# Recognition of a DUF4192 domain-containing protein by a minibinder

The target, a DUF4192 domain-containing protein from Actinomycetota, or possibly one domain of it: MSTATAVDYRDEDFARSVRSFLVDVDSHELNALQQDGATAIIDLAGEYESMGCSVNTLLKARVLGRLSDIQVRDFALGSHNHKSMATYLVMWTELLSMAPPGSIAPVASLCAAIAYESADKQSAAQYLGRAIADDGRYSLATLLQRVFASGWPINAFAAMRADLHPKVCAMIFG

The starting minibinder: MSFAKLLQRLLEVFEKRKLRASGSDDSDDPRRITAEDLKLAKHAKLHEDDDGDLTVYFIFDDGTVYYVEFPR

Backbone model:
């Protein structure tokens, strides 16, 4: 680390914060961590909805870390609808720009889903490329590449995503 | 079921070439639709029963509905 040391220091502090929120799938408190992650997403999205941005760096790190859990990632994926997807894209792209290596694939995949639903297939492919560069075996990203390449209609994809969301909510909070 | 697992199962169905939307026997079903045609459905809906079996309904603009069952 020889360039922009002050910027690198802050990036390293953020990366440590994200790592402190990573979720161990074998934790006996897994469901509580999933609830914490879903709540963090709700709270952060509320800040973007009301202010267009967030200065809550710890909350951003918490969201990024909890996205390592598949249920929290699926909760995040189902969180936007047609009216809110522009706000969620602002939020997810900011988190993507901040994500340390190893934490990029989940949030990049969230960006790809919204880009696809916005008919922006080029950005969707670029986001999935970033996800796979971070984790070459990240199954959601590789499956999304195949789905998008198959020409599956945007409305069918969005409906499937939205229909799963209540089931994910029930698994986390029910 | 995770979203990735759902996508994986749907892609496997689409790759099999010959689907029966009604679950009837072979090629004589008058409502038969190809896997490529199912990809053109305007909407989709999931239903999971108590045994964990998943049914995906494909809904077209004219109100026609086909379905595919994924046994557990």
């Amino acid at each position: 680390m020889s360039t922009a040391t002050a910027v690198d220091y802050r990036d390293e502090d953020f990366a440590r914060s994200v790592r402190s929120f990573l979720v161990d799938v074998d934790s006996h408190e897994l469901n509580a961590l999933q609830q914490d992650g879903a709540t963090a997403i709700i709270d952060l999205a509320g800040e973007y909805e009301s202010m267009g941005c967030s200065v809550n760096t710890l909350l951003k790190a918490r969201v990024l870390g909890r996205l390592s859990d598949i249920q929290v990632r699926d909760f995040a994926l189902g969180s936007h609808n047609h009216k809110s997807m522009a706000t969620y894209l602002v939020m997810w792209t900011e988190l993507l720009s901040m994500a340390p290596p190893g934490s990029i694939a989940p949030v990049a995949s969230l960006c790809a889903a919204i880009a696809y639903e916005s008919a922006d297939k080029q950005s969707a492919a670029q986001y999935l490329g970033r996800a796979i560069a971070d984790d070459g075996r990240y199954s959601l990203a590789t499956l999304l590449q195949r789905v998008f390449a198959s020409g599956w209609p945007i409305n069918a994809f969005a409906a499937m995503r939205a229909d799963l969301h209540p089931k994910v909510c029930a698994m986390i909070f029910g | 079921m995770s979203f990735a697992k759902l996508l994986q199962r749907l892609l496997e169905v689409f790759e099999k070439r010959k689907l029966r939307a009604s679950g009837s026997d072979d090629s004589d079903d008058p409502r038969r639709i190809t896997a490529e045609d199912l990809k053109l459905a305007k909407h989709a809906k999931l239903h999971e029963d108590d045994d964990g079996d998943l049914t995906v309904y494909f809904i077209f603009d004219d109100g026609t509905v086909y379905y595919v069952e994924f046994p557990r």

The site is largely helical. Its nonpolar surface includes Leu77, Leu140, Leu143, Val147, Trp152, Phe157, Met160 and Leu164, accompanied by the charged Arg73, Asp74, Arg146, Asp163 and Lys167. The starting binder meets it mainly through helix 1, with further contacts from helix 2 and strand 2.

In what follows, residues numbered up to 72 belong to the binder, and higher numbers to the target. Each mutant is compared with its parent, the best design up to that point. All structures and outcomes are computed predictions, untested by experiment.

## The start of helix 1

If the binder carries F3M, it is predicted to bind the target less strongly. Phe3 lies among the target's Leu77, Leu140, Phe157, Arg161 and Leu164, and makes a backbone hydrogen bond to Asp74. The mutant cannot be placed reliably on the target. A flexible methionine probably fills this pocket less well than a broad, rigid ring, and the parent stands.

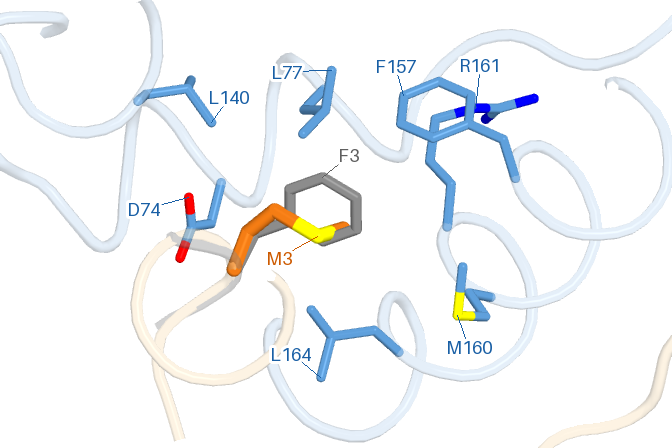
F3M is shown with the old side chain in gray, the new one in orange, and target residues, including Leu77, Phe157 and Leu164, in blue. The close-ups each come from a single predicted structure, whose polar contacts are dashed; only those that persist from model to model count as bonds in the text.

Under L6H, predicted affinity falls steeply. Leu6 rests against the target's Met160, whereas the histidine mutant has no dependable binding mode. A likely reason is that the polar imidazole gives up water for a nonpolar surface that offers little hydrogen bonding in return. Leucine stays.

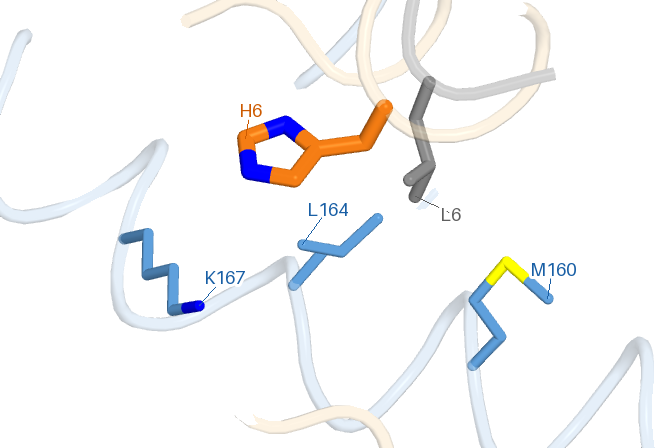
L6H is shown with target residues Met160, Leu164 and Lys167.

Consider F3M together with K39Q and L54F. Relative to the parent, computed affinity is lowered. Besides losing the Phe3 ring, the binder changes Lys39 of helix 2, which touches the target's Ser150, and Leu54 of strand 3, which has no lasting contact. The mutant's placement is uncertain. F3M alone gives a similar setback, so the other mutations evidently fail to rescue it, and the set is dropped.

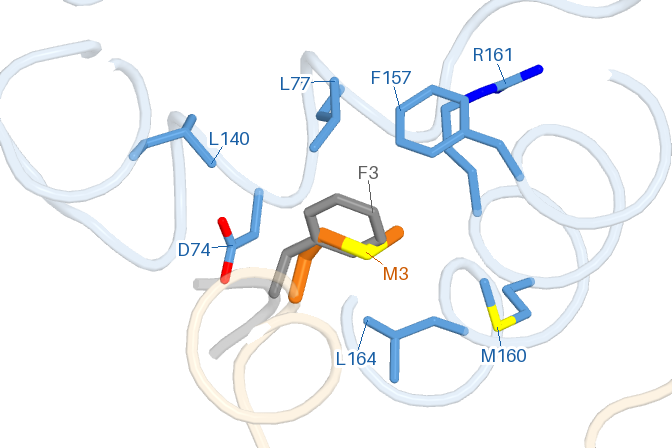
F3M in the triple mutant is shown among target residues including Leu77, Leu140 and Phe157.

The thing to know about A4S, K45E and F58S together is that they greatly weaken the modelled interaction. In the parent, Ala4 sits against the target's Leu140, Lys45 of strand 2 grazes Asp163, and Phe58 of strand 3 grazes Trp152. No convincing complex emerges, and none of the mutations is kept. Glu45 may repel Asp163, and Ser58 may deprive the binder's own fold of nonpolar bulk, but the effects cannot be separated.

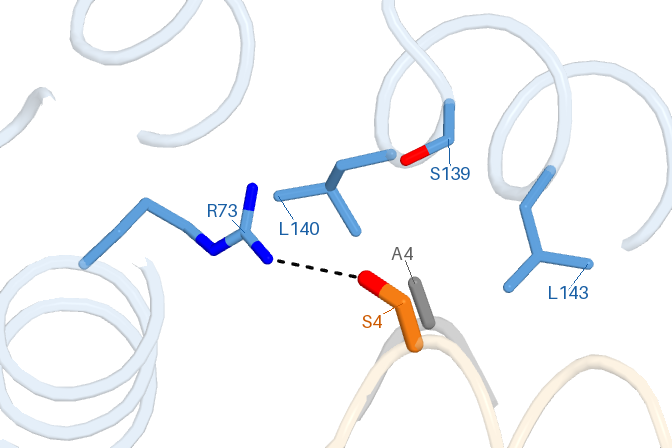
A4S is shown with target residues Arg73, Ser139, Leu140 and Leu143.

The mutant with A4D, A35I and K39Q is set against the parent, and its predicted binding is superior. Asp4 keeps alanine's contact with the target's Leu140 and reaches Leu143. It also forms a salt bridge with Arg73 and hydrogen bonds to Ser139 and the Leu140 backbone. These partners suit a carboxylate and plausibly offset the like charge of nearby Asp74.

In helix 2, Ile35 brushes the target from Ser150 to Pro153, where alanine had no regular contact. Gln39 exchanges lysine's contact with Ser150 for one with Pro153 and a hydrogen bond to the Ile154 backbone. In helix 1, Phe3 trades Leu140 for Met160, Leu10 gains Val147 and Phe14 gains Ser150. Credit belongs to the mutations as a group, and this mutant becomes the parent.

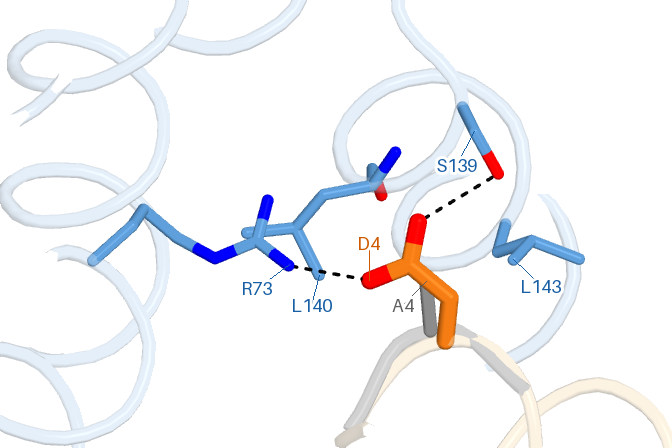
A4D is shown with target residues Arg73, Ser139, Leu140 and Leu143.

## Around the target's Val147 and Trp152

If the binder is given V68L, it is expected to bind about as strongly as before. On strand 4, valine and leucine both lie against the target's Trp152. The extra carbon seems to be tolerated without finding a new partner, so the parent keeps Val68.

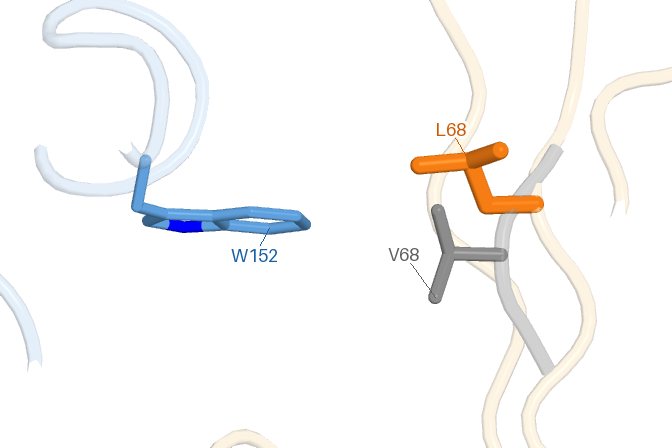
V68L is shown beside the target's Trp152.

Under F70Y, computed affinity goes down. Phe70, also on strand 4, leans on the target's Trp152, but tyrosine holds no consistent contact. Leu7 gains Trp152 while Phe58 loses it, and Leu10 and Phe14 part from Val147 and Ser150, respectively. The added hydroxyl may be hard to accommodate in this nonpolar cluster, unsettling its neighbours. Phe70 is retained.

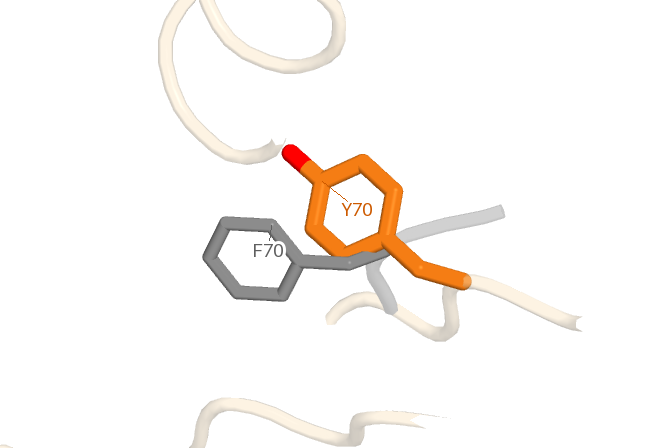
F70Y is shown with the old binder superimposed on the new pose and no target residue near enough to draw.

Consider T34S. Relative to the parent, predicted affinity is raised. Neither threonine nor serine at this loop position stays in touch with the target, and the contact gained lies elsewhere, between the binder's Phe70 and the target's Met160. Removing a methyl group might let the binder settle differently, but the contacts do not establish a cause. Ser34 is carried forward.

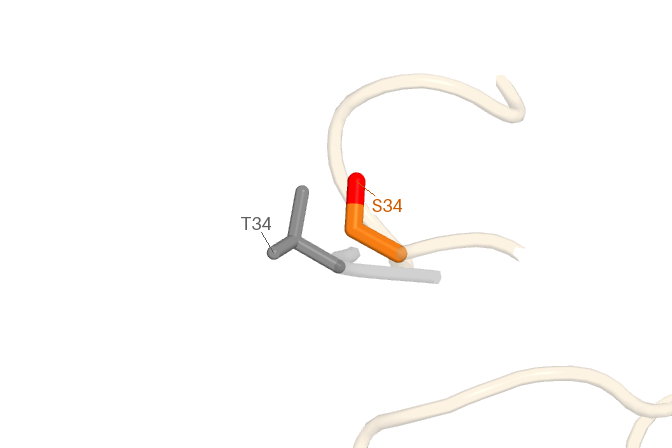
T34S is shown with no target residue near enough to draw.

What matters about L7V with V68L is that the pair sharply weakens the predicted interaction. Leu7 of helix 1 nestles against the target's Leu143, Leu144 and Val147, and the shorter valine leaves them for Met160. Leu68 loses Trp152, as does Ile35, while Leu10 loses Val147 and Ala44 loses Ala156. New contacts from Leu38 and Phe58 to Asn155 do not compensate. Since V68L alone is roughly neutral in the preceding parent, L7V is the probable cause. Neither is adopted.

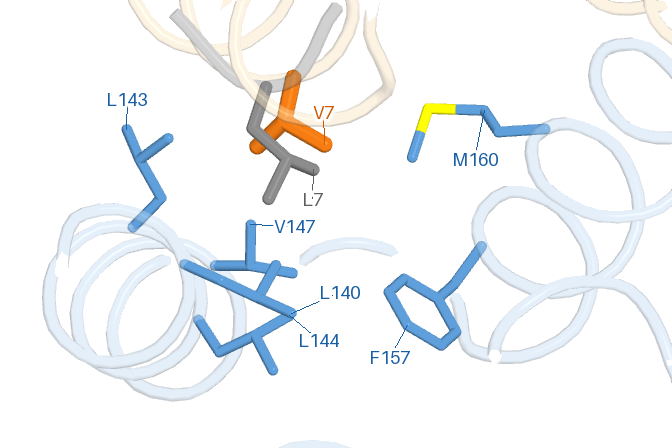
L7V is shown among target residues including Leu143, Leu144, Val147 and Met160.

Set against the parent, the mutant with F14I and L54F proves superior in modelled binding. Ile14 preserves phenylalanine's contacts with the target's Ser150 and Trp152. Phe54 reaches Leu164, which the smaller leucine did not, while Phe3 gives up that contact. Leu11 gains Leu143 and Gln39 gains a hydrogen bond to the Gly151 backbone, although Ile35 loses Trp152. The new ring may broaden the nonpolar interface, but neither mutation is tested alone. Both enter the parent.

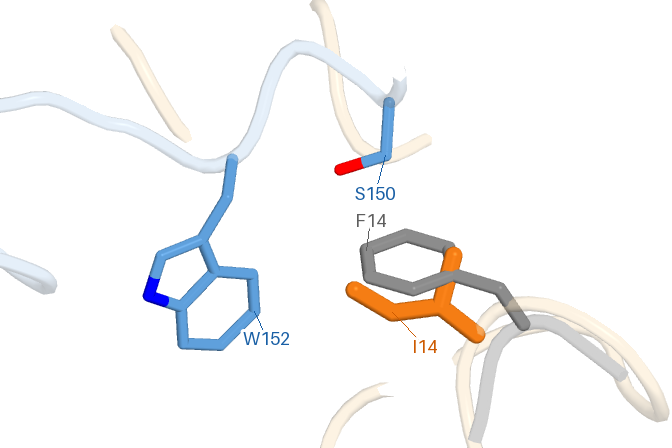
F14I is shown with target residues Ser150 and Trp152.

## Helix 2 and strand 2

If L38V is introduced, the binder is predicted to hold the target less strongly. Either side chain only skims the target's Pro153, yet Ile35 loses Gly151, Gln39 loses Pro153 and Phe70 loses Trp152. The effect therefore looks indirect, perhaps because a β-branched residue suits helix 2 less well. Leu38 remains.

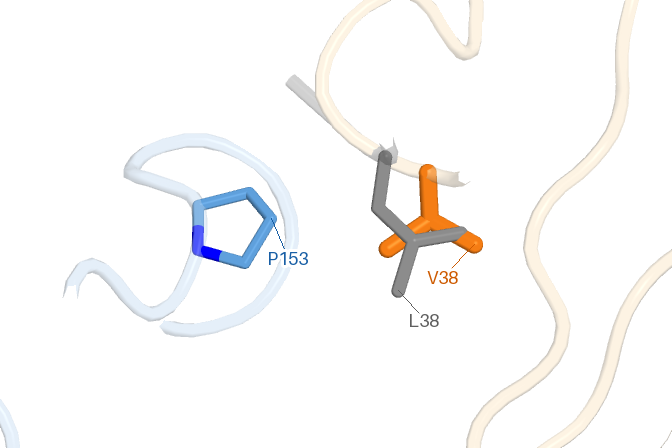
L38V is shown beside the target's Pro153.

Under L6V, L46V and E48A, expected affinity goes down. Val6 scarcely reaches the target's Met160. On strand 2, Val46 still meets Met160 and Asp163 and adds Ala159, but it lacks the backbone hydrogen bond that Leu46 makes to Asp163. Ala48 cannot form glutamate's salt bridge with Lys167. Phe3 and Phe54 also swap partners, moving to Leu164 and Met160, respectively. Any of the shortened side chains could contribute, and the parent is unchanged.

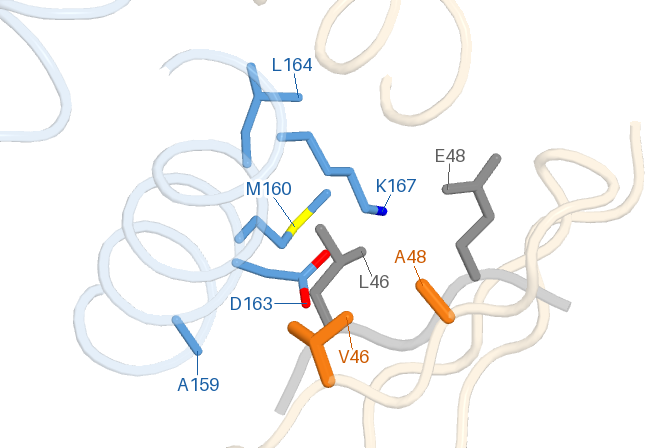
L46V and E48A are shown with target residues Ala159, Met160, Asp163, Leu164 and Lys167.

Consider L38Y with A41Q. Modelled affinity is lower than the parent's. Leu38's light touch on the target's Pro153 disappears, along with the backbone hydrogen bond from loop residue Ala41 to Asn155, and neither replacement finds a lasting partner. The binder shifts, gaining contacts at Met160, Leu164 and Lys167 but losing others, including the salt bridge from Glu15 to Arg146. Added bulk at either position may displace this edge, and both mutations are set aside.

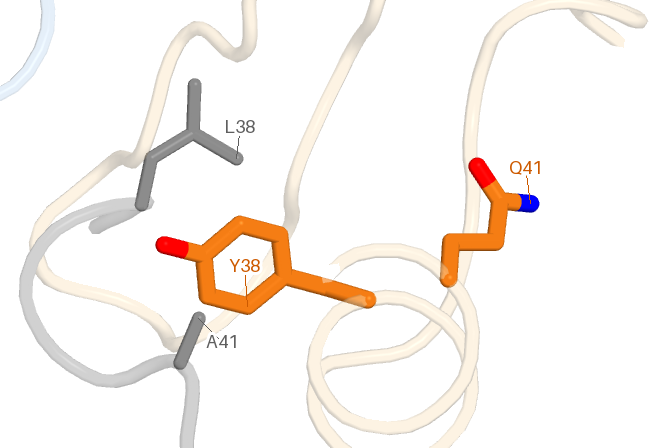
L38Y and A41Q are shown with the old binder superimposed on the new pose and no target residue near enough to draw.

The thing to know about E48D is that it weakens the computed interaction. Aspartate, like glutamate, lies against the target's Lys167 and forms a salt bridge with it, so the contacts leave the difference unexplained. The longer Glu48, which is kept, may reach its partner with less strain.

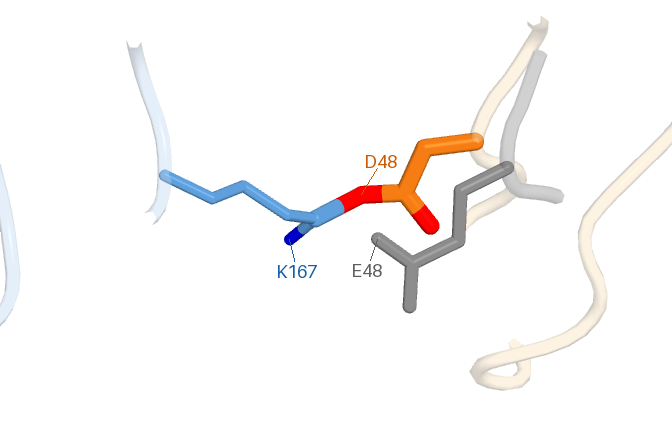
E48D is shown beside the target's Lys167.

## The nonpolar face of helix 1 and its flanks

The mutant with L7I, I14V and A41Q is compared with the parent, and its predicted binding is far inferior. In the parent, Leu7 meets the target's Leu143, Leu144 and Val147, Ile14 meets Ser150 and Trp152, and Ala41 hydrogen-bonds to Asn155. The mutant yields no trustworthy arrangement and is discarded. As with L7V, β-branching at position 7 may fit poorly, but A41Q also appears in an earlier setback, and Val14 may add to the loss.

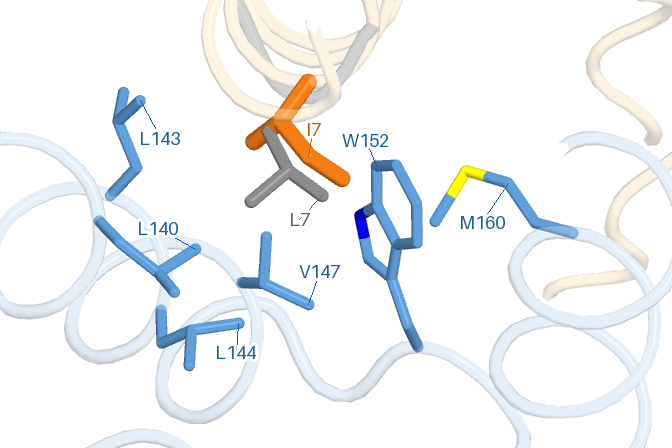
L7I is shown among target residues including Leu143, Leu144, Val147 and Trp152.

If the binder takes L11A and F58L, it is expected to bind less strongly. Ala11 keeps the target's Arg146 but loses leucine's contacts with Leu143 and Val147. Leu58 keeps Trp152 and Ala156 but loses the ring's contact with Pro153. Leu7 also parts from Val147 and Phe70 from Trp152, although Phe3 regains Leu164 and Ile35 regains Trp152. Thinner nonpolar coverage is the likely cost, and neither mutation is retained.

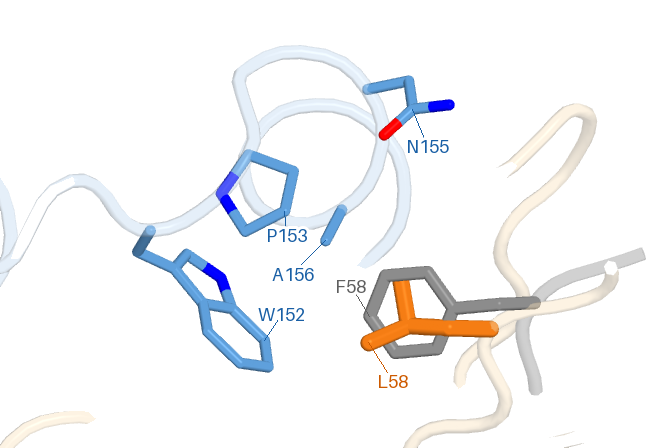
F58L is shown with target residues Trp152, Pro153, Asn155 and Ala156.

Under L6A, L38I and K45F, predicted affinity drops markedly. Ala6 only grazes the target's Met160 and Leu164. Ile38 sits more closely than leucine against Trp152 and Pro153, while Phe45 loses lysine's faint contact with Asp163. Leu46 loses its backbone hydrogen bond, Glu48 lifts off Lys167 and approaches the like charge of Asp163, and Phe54 yields Leu164 to Phe3. The result fits a need for leucine at position 6, though the other mutations may share the blame. The parent stands.

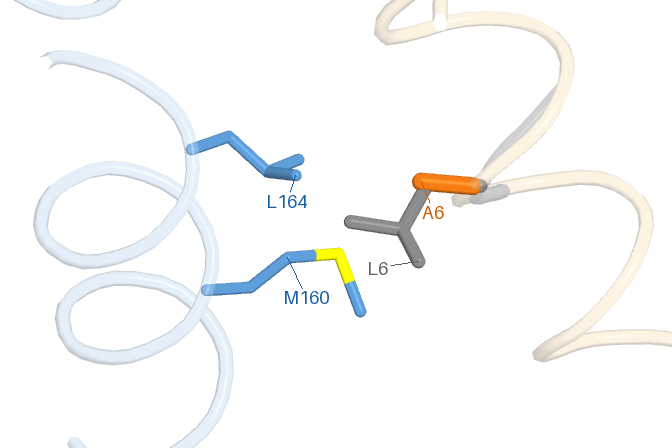
L6A is shown with target residues Met160 and Leu164.

## The interface as a whole

The best design carries A4D, F14I, T34S, A35I, K39Q and L54F. It is predicted to bind far better than the starting binder, and its interface is modelled with confidence.

Its sequence is: MSFDKLLQRLLEVIEKRKLRASGSDDSDDPRRISIEDLQLAKHAKLHEDDDGDFTVYFIFDDGTVYYVEFPR

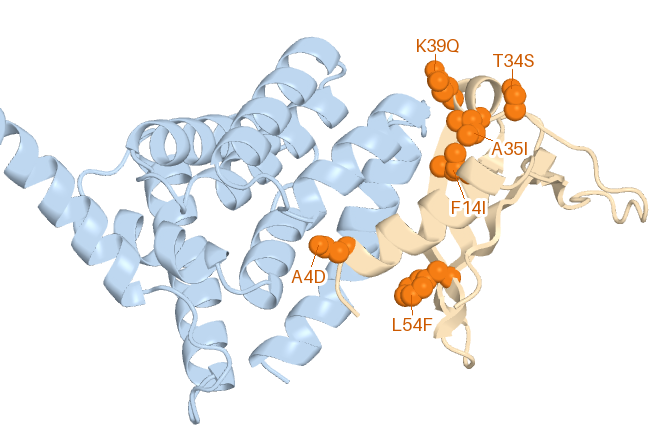
The final complex is shown with the target in pale blue, the binder in pale orange, and side chains that differ from the start as orange spheres.

The predictions favor a binder whose helix 1 presents a full nonpolar face. An aromatic Phe3 lies by the target's Leu77 and Phe157, leucines at 6, 7, 10 and 11 cover the surface formed by Leu143, Val147 and Met160, and Ile14 meets Trp152. The strands extend this face, with Phe54 on Leu164 and with Val56, Phe58, Phe70 and either valine or leucine at 68 around Trp152.

At the margins, the favored design pairs its Asp4, Glu15 and Glu48 with the target's Arg73, Arg146 and Lys167. Gln39 hydrogen-bonds to the target's backbone at Gly151, where Ile35 also rests, and Ala41 and Leu46 make backbone hydrogen bonds to Asn155 and Asp163. Serine is preferred to threonine at 34, despite having no direct contact.

Single mutants argue against methionine at 3, histidine at 6, valine at 38, aspartate at 48 and tyrosine at 70. Combined mutants suggest, less directly, avoiding β-branching at 7, glutamine at 41 and smaller side chains at 6, 11 and 58. In these models, preserving charge or nonpolar character is often not enough, because the target also selects for the length and shape of a side chain.